The surface that this binder covers lies on the CarD-like/TRCF RNAP-interacting domain-containing protein from Tissierellia. Part of it consists of strands and loops, where aliphatic and aromatic side chains lie among polar ones. The rest is helical and carries many charged residues.

Target sequence: MYEIGDKIVYTIHGAGTIIDIQEIEILGNKESYYILQLPINDITVSVPVSDSEGIRPVISKEEGKKVIEILESDTSEMSKNWGKRYRENLEHMKTGNIFEIADIVRNLSVLNEEKGLSASEKKMLDNAKRVMVSELIIAGSLTKEEAIEMIDDAISLE

The binder is a helical minibinder of 76 residues, which at the outset has no reliably predicted position on the target.

Starting sequence: MEEFLSFDELFELAQEVAEPLLENGKANNPDLDEQFQKVLDKFEENFDEFDAEMFEHYVISAIINFQIEQERKEKQ

Folding the sequences together gives this model.
């Protein structure tokens, strides 16, 4: 159970701050929702209180350092079959595990520079970066620009 | 049709779709469930499952945001 002011991650939206809790009736269902303010573009999204599996607390500052270390490391192995690669990365994205997301960002960023990405993979990279940027902003009390620069510097595409 | 949409583009589309589902800024239309499902079904025919899931969440969020904004205006 989270409270107003708490900083959480909703797996498909990224990290935000709970600014309100509302009981709302939608589609015949009356449920409580966290009103989550995302840091990147001032969007608010509504998260069902009942969706506990999609919600986790924002990572610690030390875990943020591990994210950066992953971005700085050599790429991990990906399937040579583009369809299998996409499905495997999509499954990792759906977990909301920031370390798996960082690995995706590293791998796809390097692949994009070497060979380019499909439209679907470019979208996945953009989505993964957005999620990671939102969490680093909140975990590290950074500006958007600082978080983006930190990620870009860590990947260091030579 | 298969199109790449960013999160911002999906959010904007969801806002545009959500507004007609409301009457007077509230989700109290008795046909709302049916209309919402029709919008989702049409979206799912044209976009992949990930985009459809995100779109659904953004439409619901838009509906809630309109309701919150309307209540705020009434209390001013």
């Amino acid at each position: 159970m989270y409270e107003i002011g708490d900083k959480i991650v909703y797996t498909i939206h990224g990290a935000g701050t709970i600014i309100d809790i509302q009981e709302i009736e939608i589609l015949g269902n009356k449920e409580s929702y966290y009103i989550l303010q995302l840091p990147i573009n001032d969007i608010t999204v509504s998260v069902p209180v009942s969706d506990s599996e999609g919600i986790r607390p924002v990572i610690s500052k030390e875990e943020g350092k591990k994210v950066i270390e992953i971005l700085e490391s050599d790429t991990s192995e990906m399937s040579k079959n583009w369809g299998k690669r996409y499905r495997e990365n999509l499954e990792h994205m759906k977990t909301g595990n920031i370390f798996e997301i960082a690995d995706i960002v590293r791998n796809l960023s390097v692949l994009n520079e070497e060979k380019g990405l499909s439209a679907s993979e470019k979208k996945m990279l953009d989505n993964a970066k957005r999620v990671m940027v939102s969490e680093l902003i909140i975990a590290g009390s950074l500006t958007k620009e600082e978080a983006i620069e930190m990620i870009d510097d860590a990947i260091s595409l030579e | 049709m298969e199109e790449f949409l960013s999160f911002d583009e999906l959010f904007e589309l969801a806002q545009e779709v959500a507004e007609p589902l409301l009457e007077n800024g509230k989700a109290n239309n008795p046909d709302l469930d049916e209309q919402f499902q029709k919008v989702l079904d049409k979206f799912e025919e044209n976009f992949d499952e990930f985009d459809a899931e995100m779109f659904e969440h953004y439409v619901i969020s838009a509906i809630i945001n309109f309701q919150i904004e309307q209540e705020r205006k009434e209390k001013q």

All structures and binding effects here are model predictions, so experiments might show something different. Each trial mutates the template, meaning the best design so far, and is compared with it.

## Trial 1: A27M/D51H

Following A27M/D51H, the binder is predicted to bind about as tightly as the template. A loop alanine becomes a longer hydrophobic residue, and helix 3 loses a negative charge. Neither design can be placed with confidence, so there are no contacts to compare, and the starting sequence remains the template.

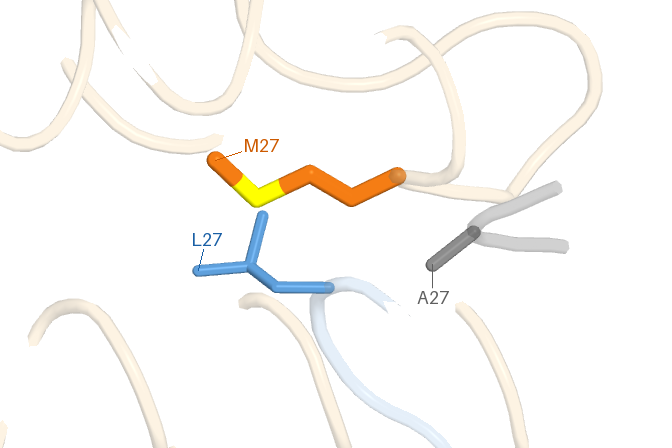
A27M beside target L27, with the old side chain gray, the new one orange and the target blue, as in all the close-ups. Throughout, dashed lines are the polar contacts of just the one model drawn; the text follows the consensus of the predictions, so the two can differ.

## Trial 2: I63L

Computationally, the binder carrying I63L binds more favorably than the template and replaces it. A defined binding mode emerges, with L63 of helix 3 resting against target I26. Leucine and isoleucine are the same size, so the gain probably comes from shape, or from leucine's greater readiness to form a helix.

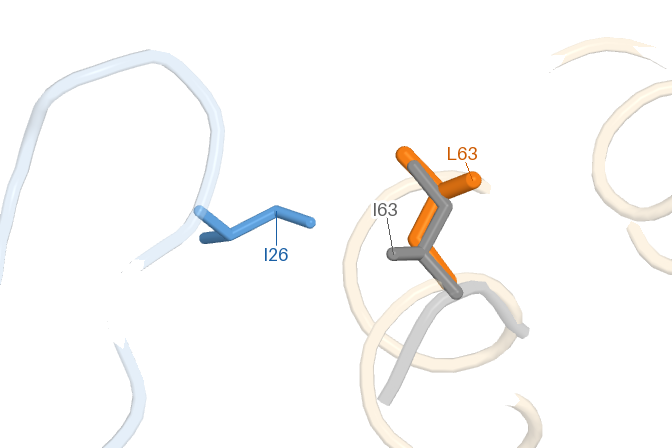
I63L beside target I26.

## Trial 3: F11E

The binder is modified through F11E, and its predicted affinity falls. In the template, F11 of helix 1 lies against target I43, whereas with glutamate the binder's placement becomes uncertain. A carboxylate is costly to strip of water and is presumably a poor partner for that hydrocarbon side chain. F11 stays.

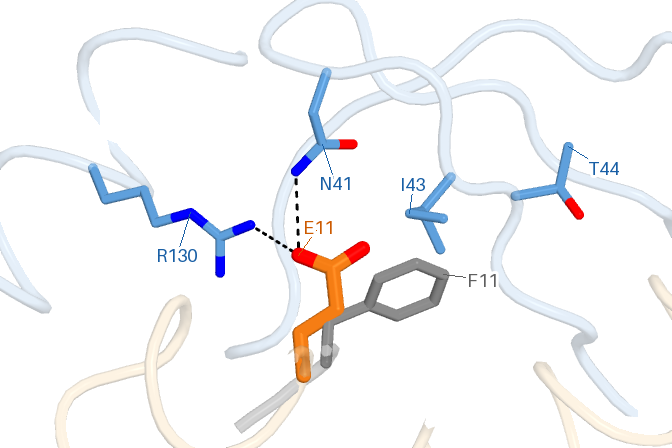
F11E with target N41, I43, T44 and R130.

## Trial 4: N29D

Following N29D, the binder is expected to bind less tightly, and the mutation is dropped. Binder N29 sits in a loop and makes no lasting contact with the target, yet a negative charge there leaves the complex poorly defined. The contacts do not explain the loss.

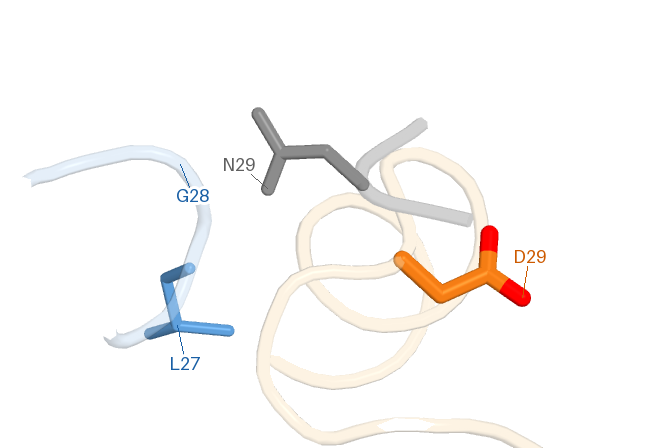
N29D with target L27 and G28.

## Trial 5: F11L/I68L

In the model, F11L/I68L binds comparably to the template, which is retained. Binder L11 still meets target I43 and adds N41, while L68 in helix 3 keeps target Q22 and I24 but loses I35. Elsewhere, binder H57 gains contact with target Y10, and the losses include the salt bridge from binder D8 to target R130. These changes may roughly cancel.

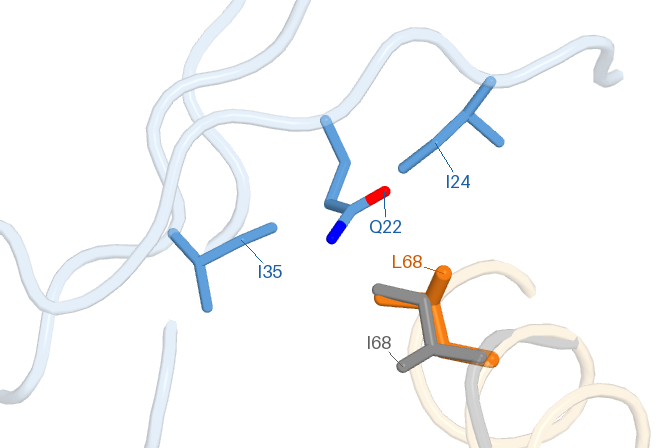
I68L with target Q22, I24 and I35.

## Trial 6: F11Y

With F11Y, predicted affinity holds steady, and the template stands. Tyrosine covers target I43 as phenylalanine does, suggesting that a hydroxyl is tolerated when the nonpolar contact survives. Binder E49 gains a salt bridge with target K94, while binder N65 loses its hydrogen bond to the backbone of target T44.

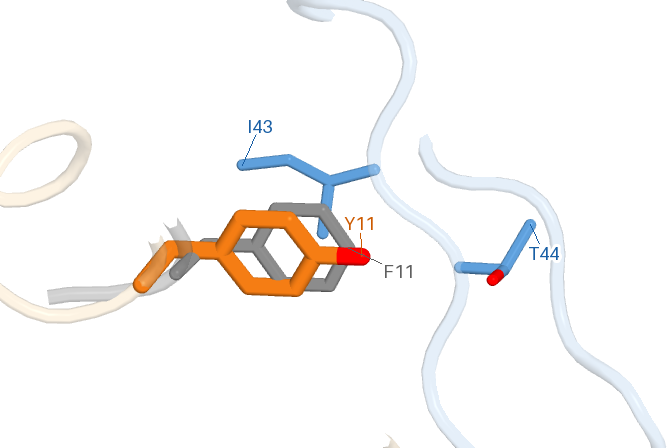
F11Y with target I43 and T44.

## Trial 7: L63F

Following L63F, the binder is predicted to bind far less tightly. Leucine fits against target I26, but the phenylalanine variant has no dependable binding mode. Hydrophobicity alone seems insufficient here, and the rigid ring may be too bulky for the space. L63 stays.

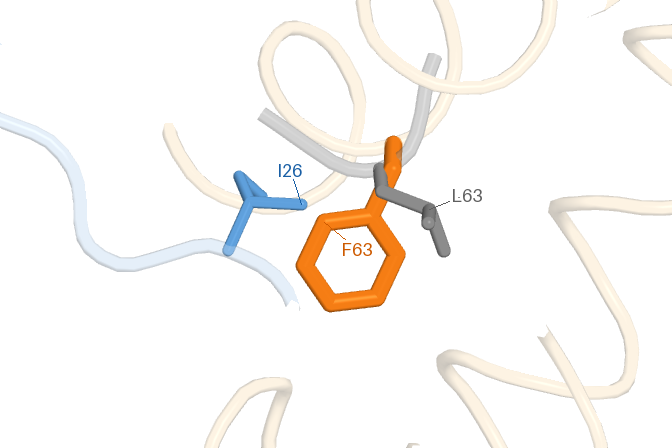
L63F beside target I26.

## Trial 8: I60T/I64Y

Computationally, I60T/I64Y binds much less favorably than the template and is discarded. In the template's helix 3, I60 grazes target L27, and I64 nestles among target I24, Y33 and S46. The variant cannot be placed reliably. Tyrosine may crowd these strand residues, or threonine may weaken the helix and its nonpolar face, but the effects cannot be separated.

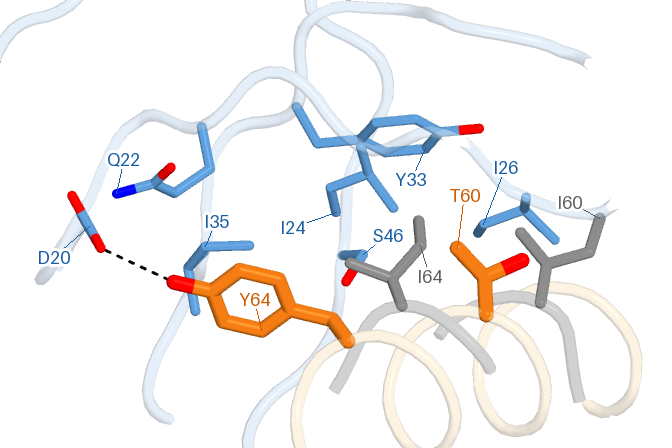
I60T/I64Y with target residues including I24, I26, Y33, I35 and S46.

## Trial 9: F4D/N29F

When the binder is modified through F4D/N29F, its modelled affinity falls, so the template is unchanged. Binder F4, in the N-terminal loop, lies against target A119, S120 and K123, while binder N29 has no regular partner. After mutation, the arrangement of the complex is uncertain. Losing the ring at position 4 is a plausible cause, although trial 4 shows that position 29 is sensitive too.

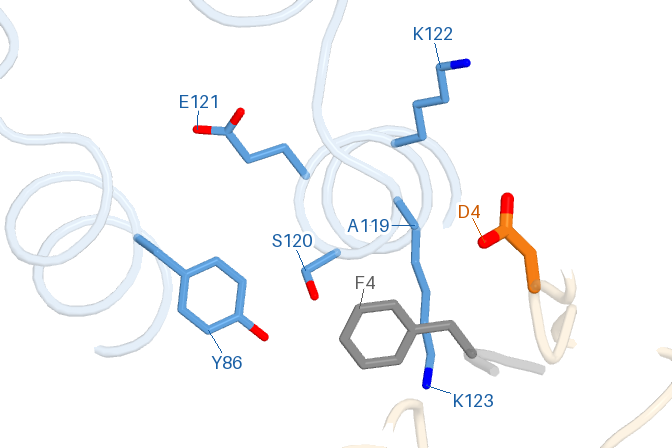
F4D with target Y86 and the stretch from A119 to K123.

## Trial 10: S6T/F11Y

Following S6T/F11Y, the binder is expected to bind more tightly, and it becomes the template. Loop residue T6 brushes target K123 and N127, as serine does, and now D126 as well. Binder Y11 stays on target I43, and binder D33 and I60 settle against target L27. Since F11Y alone is neutral on the same template, the gain appears to need S6T, by itself or together with the tyrosine. Its light contacts do not reveal why.

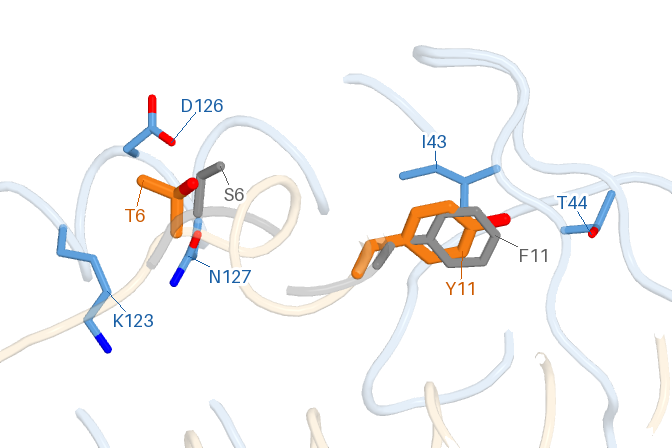
S6T/F11Y with target I43, T44, K123, D126 and N127.

## Trial 11: F50N

The binder carrying F50N is computed to bind comparably to the template and is not carried forward. In helix 3, F50 touches target L90 and K94, whereas asparagine keeps only L90. Binder F7 picks up target I12 and M93, which may offset this and other losses, including the contact between binder D33 and target L27.

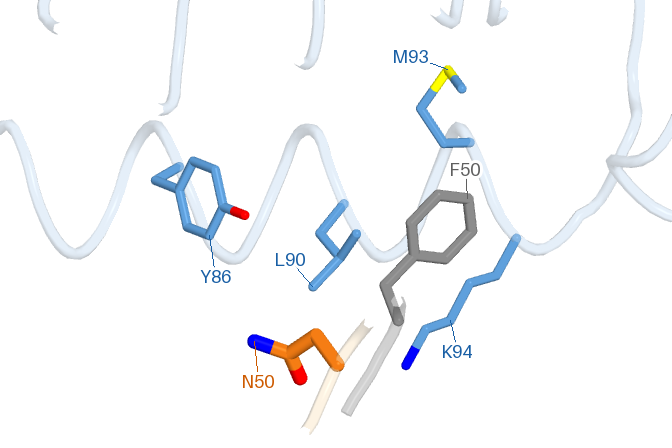
F50N with target Y86, L90, M93 and K94.

## Trial 12: T6Q

With T6Q, predicted affinity falls, and T6 is kept. Glutamine presses on target K123, where threonine only skims K123, D126 and N127. Meanwhile, binder F4 moves from target S120 and K123 to I40, K129 and R130, and the backbone of binder F7 loses its hydrogen bond to target N127. The longer side chain seems to make its contact at its neighbors' expense.

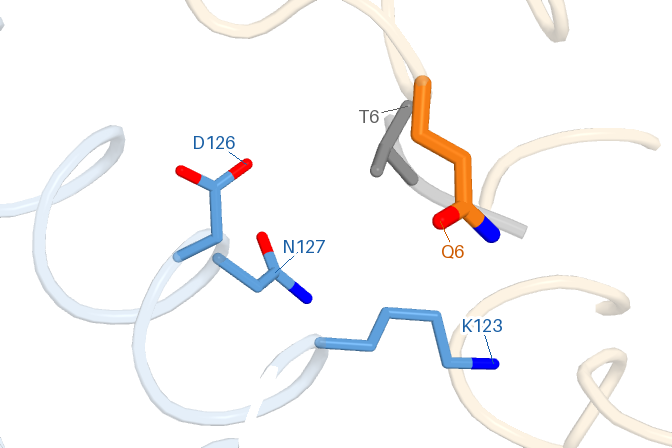
T6Q with target K123, D126 and N127.

## Trial 13: D33R/E53A/Y58L

Following D33R/E53A/Y58L, the binder is predicted to bind far more tightly, and all three mutations enter the template. In helix 2, D33 simply leans on target L27, while R33 also forms hydrogen bonds to the backbone of target I26 and L27. Arginine can donate to backbone carbonyls, which a carboxylate cannot.

In helix 3, the faint contact of E53 with target K94 gives way to A53 lying against target I12. Binder L58 keeps the tyrosine's contact with target H13 but not with V45. The whole binder shifts, and its A27 pairs backbone to backbone with target L27. Both the new hydrogen bonds and a closer fit of the smaller side chains could contribute, so no single mutation can take the credit.

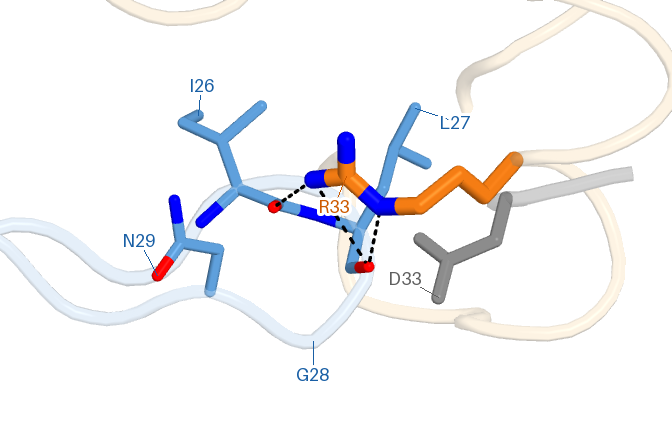
D33R with target I26, L27, G28 and N29.

## Trial 14: F7Y/F50N

Computationally, F7Y/F50N binds less favorably than the template and is set aside. In helix 1, Y7 retains target I43 and R130, adds L38 and H13, and forms a hydrogen bond to that histidine. Binder N50, however, gives up the phenylalanine's packing with target I12, M93 and N127 and only grazes Y86 and L90. F50N is neutral in trial 11, so either the ring matters more in the shifted complex or the tyrosine carries a cost.

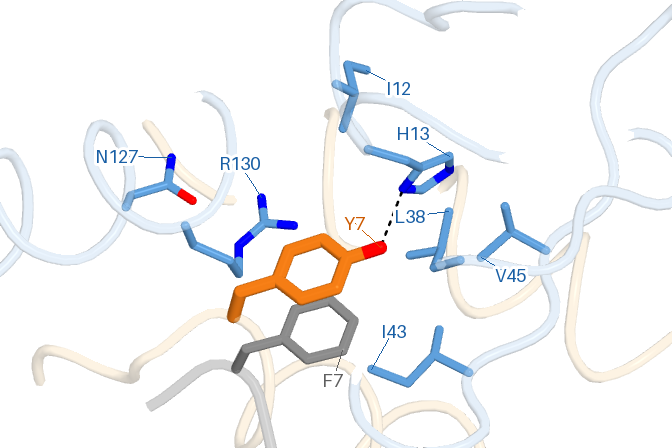
F7Y with target residues including H13, L38, I43 and R130.

## Trial 15: N29Q

The binder is modified through N29Q, and its computed affinity falls, so N29 stays. Asparagine now lightly touches target L27, whereas glutamine finds no stable partner. Binder A27 also loses its packing with target L27, and binder R33 its hydrogen bond to the backbone of target I26. Together with N29D, this suggests that asparagine helps to shape the binder's loop.

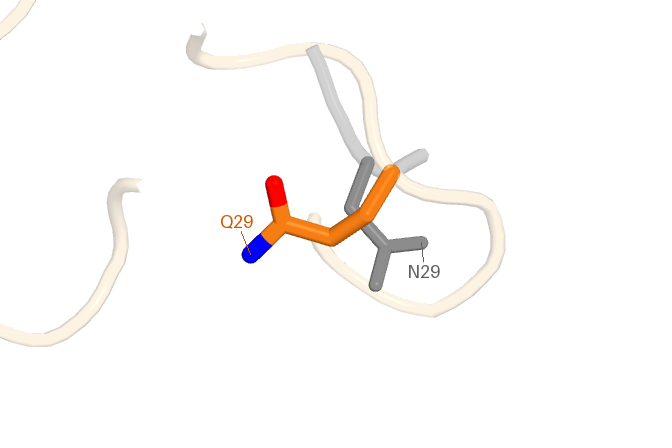
N29Q, with no target residue near enough to be drawn.

## Trial 16: P30A/L63K

Following P30A/L63K, the binder is expected to bind far less tightly, and the template stands. Binder P30, in helix 2, skims target L27 and G28, which alanine does not. Binder K63 scarcely reaches target I26, the leucine's partner, and the backbone pairing of binder A27 with target L27 disappears. A charge beside this hydrophobic patch is a likely cause, though removing the rigid proline may also loosen the adjoining loop.

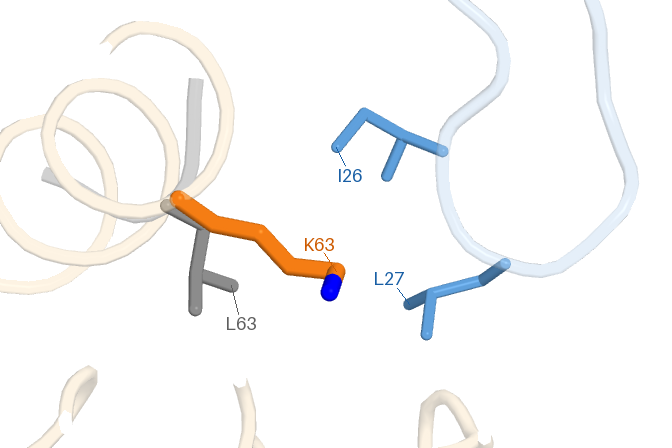
L63K with target I26 and L27.

## Trial 17: H57S/I64V

In the model, H57S/I64V binds more favorably than the template and takes its place. In helix 3, H57 forms a hydrogen bond to target Y10 and lies against Y10, I12 and P48, whereas S57 touches and hydrogen-bonds to target H13. Binder V64 keeps target I26 and Y33 and exchanges I24 for S46. Binder Q67 takes up target I24, and binder L63 extends to target L27. Smaller side chains may let the helix seat better, although neither mutation is tested alone.

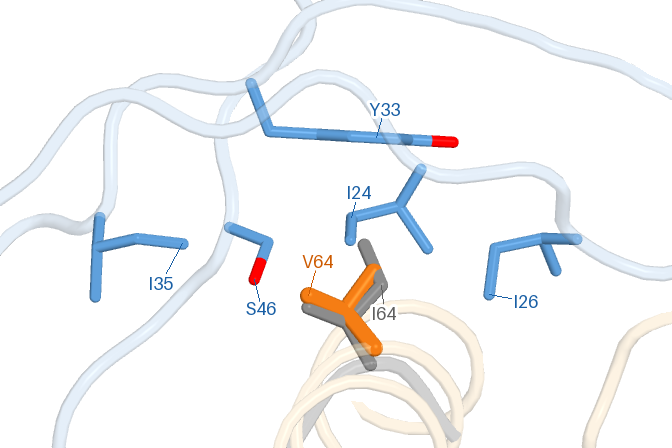
I64V with target I24, I26, Y33, I35 and S46.

## Trial 18: F50M/L63V/I68V

With F50M/L63V/I68V, predicted affinity falls steeply, and the template is retained. Binder M50 keeps target I12, M93 and K94 while trading N127 for L90. Binder V63 holds target I26 but loses L27, and binder V68 holds target Q22 but loses I24. The hydrogen bonds from binder R33 to the target backbone also vanish. The valines may be too short or less suited to the helix, but each mutation's share is unresolved.

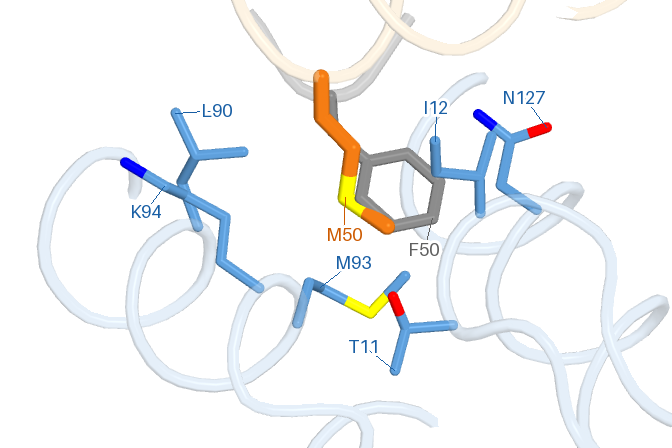
F50M with target T11, I12, L90, M93, K94 and N127.

## The resulting design

The best design overall comes from trial 17. It carries S6T/F11Y/D33R/E53A/H57S/Y58L/I63L/I64V and is predicted to bind far better than the starting sequence, through a confidently modelled interface.

Final sequence: MEEFLTFDELYELAQEVAEPLLENGKANNPDLREQFQKVLDKFEENFDEFDAAMFESLVISALVNFQIEQERKEKQ

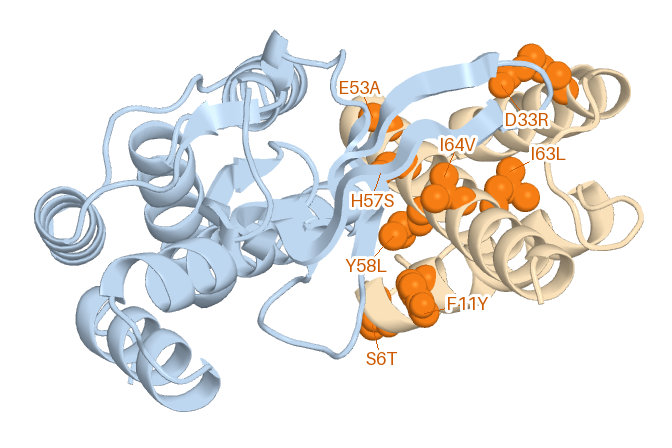
The whole final complex, with the target pale blue, the binder pale orange and the side chains that differ from the start as orange spheres.

On the target's patch of I24, I26, L27 and Y33, the predictions favor aliphatic side chains of moderate size. Leucine at binder position 63 is the best-supported choice, with valine or isoleucine at 64 and isoleucines alongside at 60 and 68. The backbone of target I26 and L27 suits hydrogen-bonding partners, supplied by binder R33 and, for L27, the backbone of binder A27. Over target I12 and H13, the favored designs carry the smaller A53, S57 and L58, although each arrives together with other mutations.

Elsewhere, the favored design covers target I43 with the rings of F7 and Y11, and sets F4 against target K123 and F50 against target I12 and M93. Its acidic E49 and D51 form salt bridges with target K94 and K123, respectively. Binder T6 and N29 are preferred despite making little direct contact.

The predictions argue against glutamate at binder position 11, phenylalanine at 63, glutamine at 6 and replacement of N29. On the weaker evidence of combined mutations, they also disfavor lysine or valine at 63, tyrosine at 64 and aspartate at 4.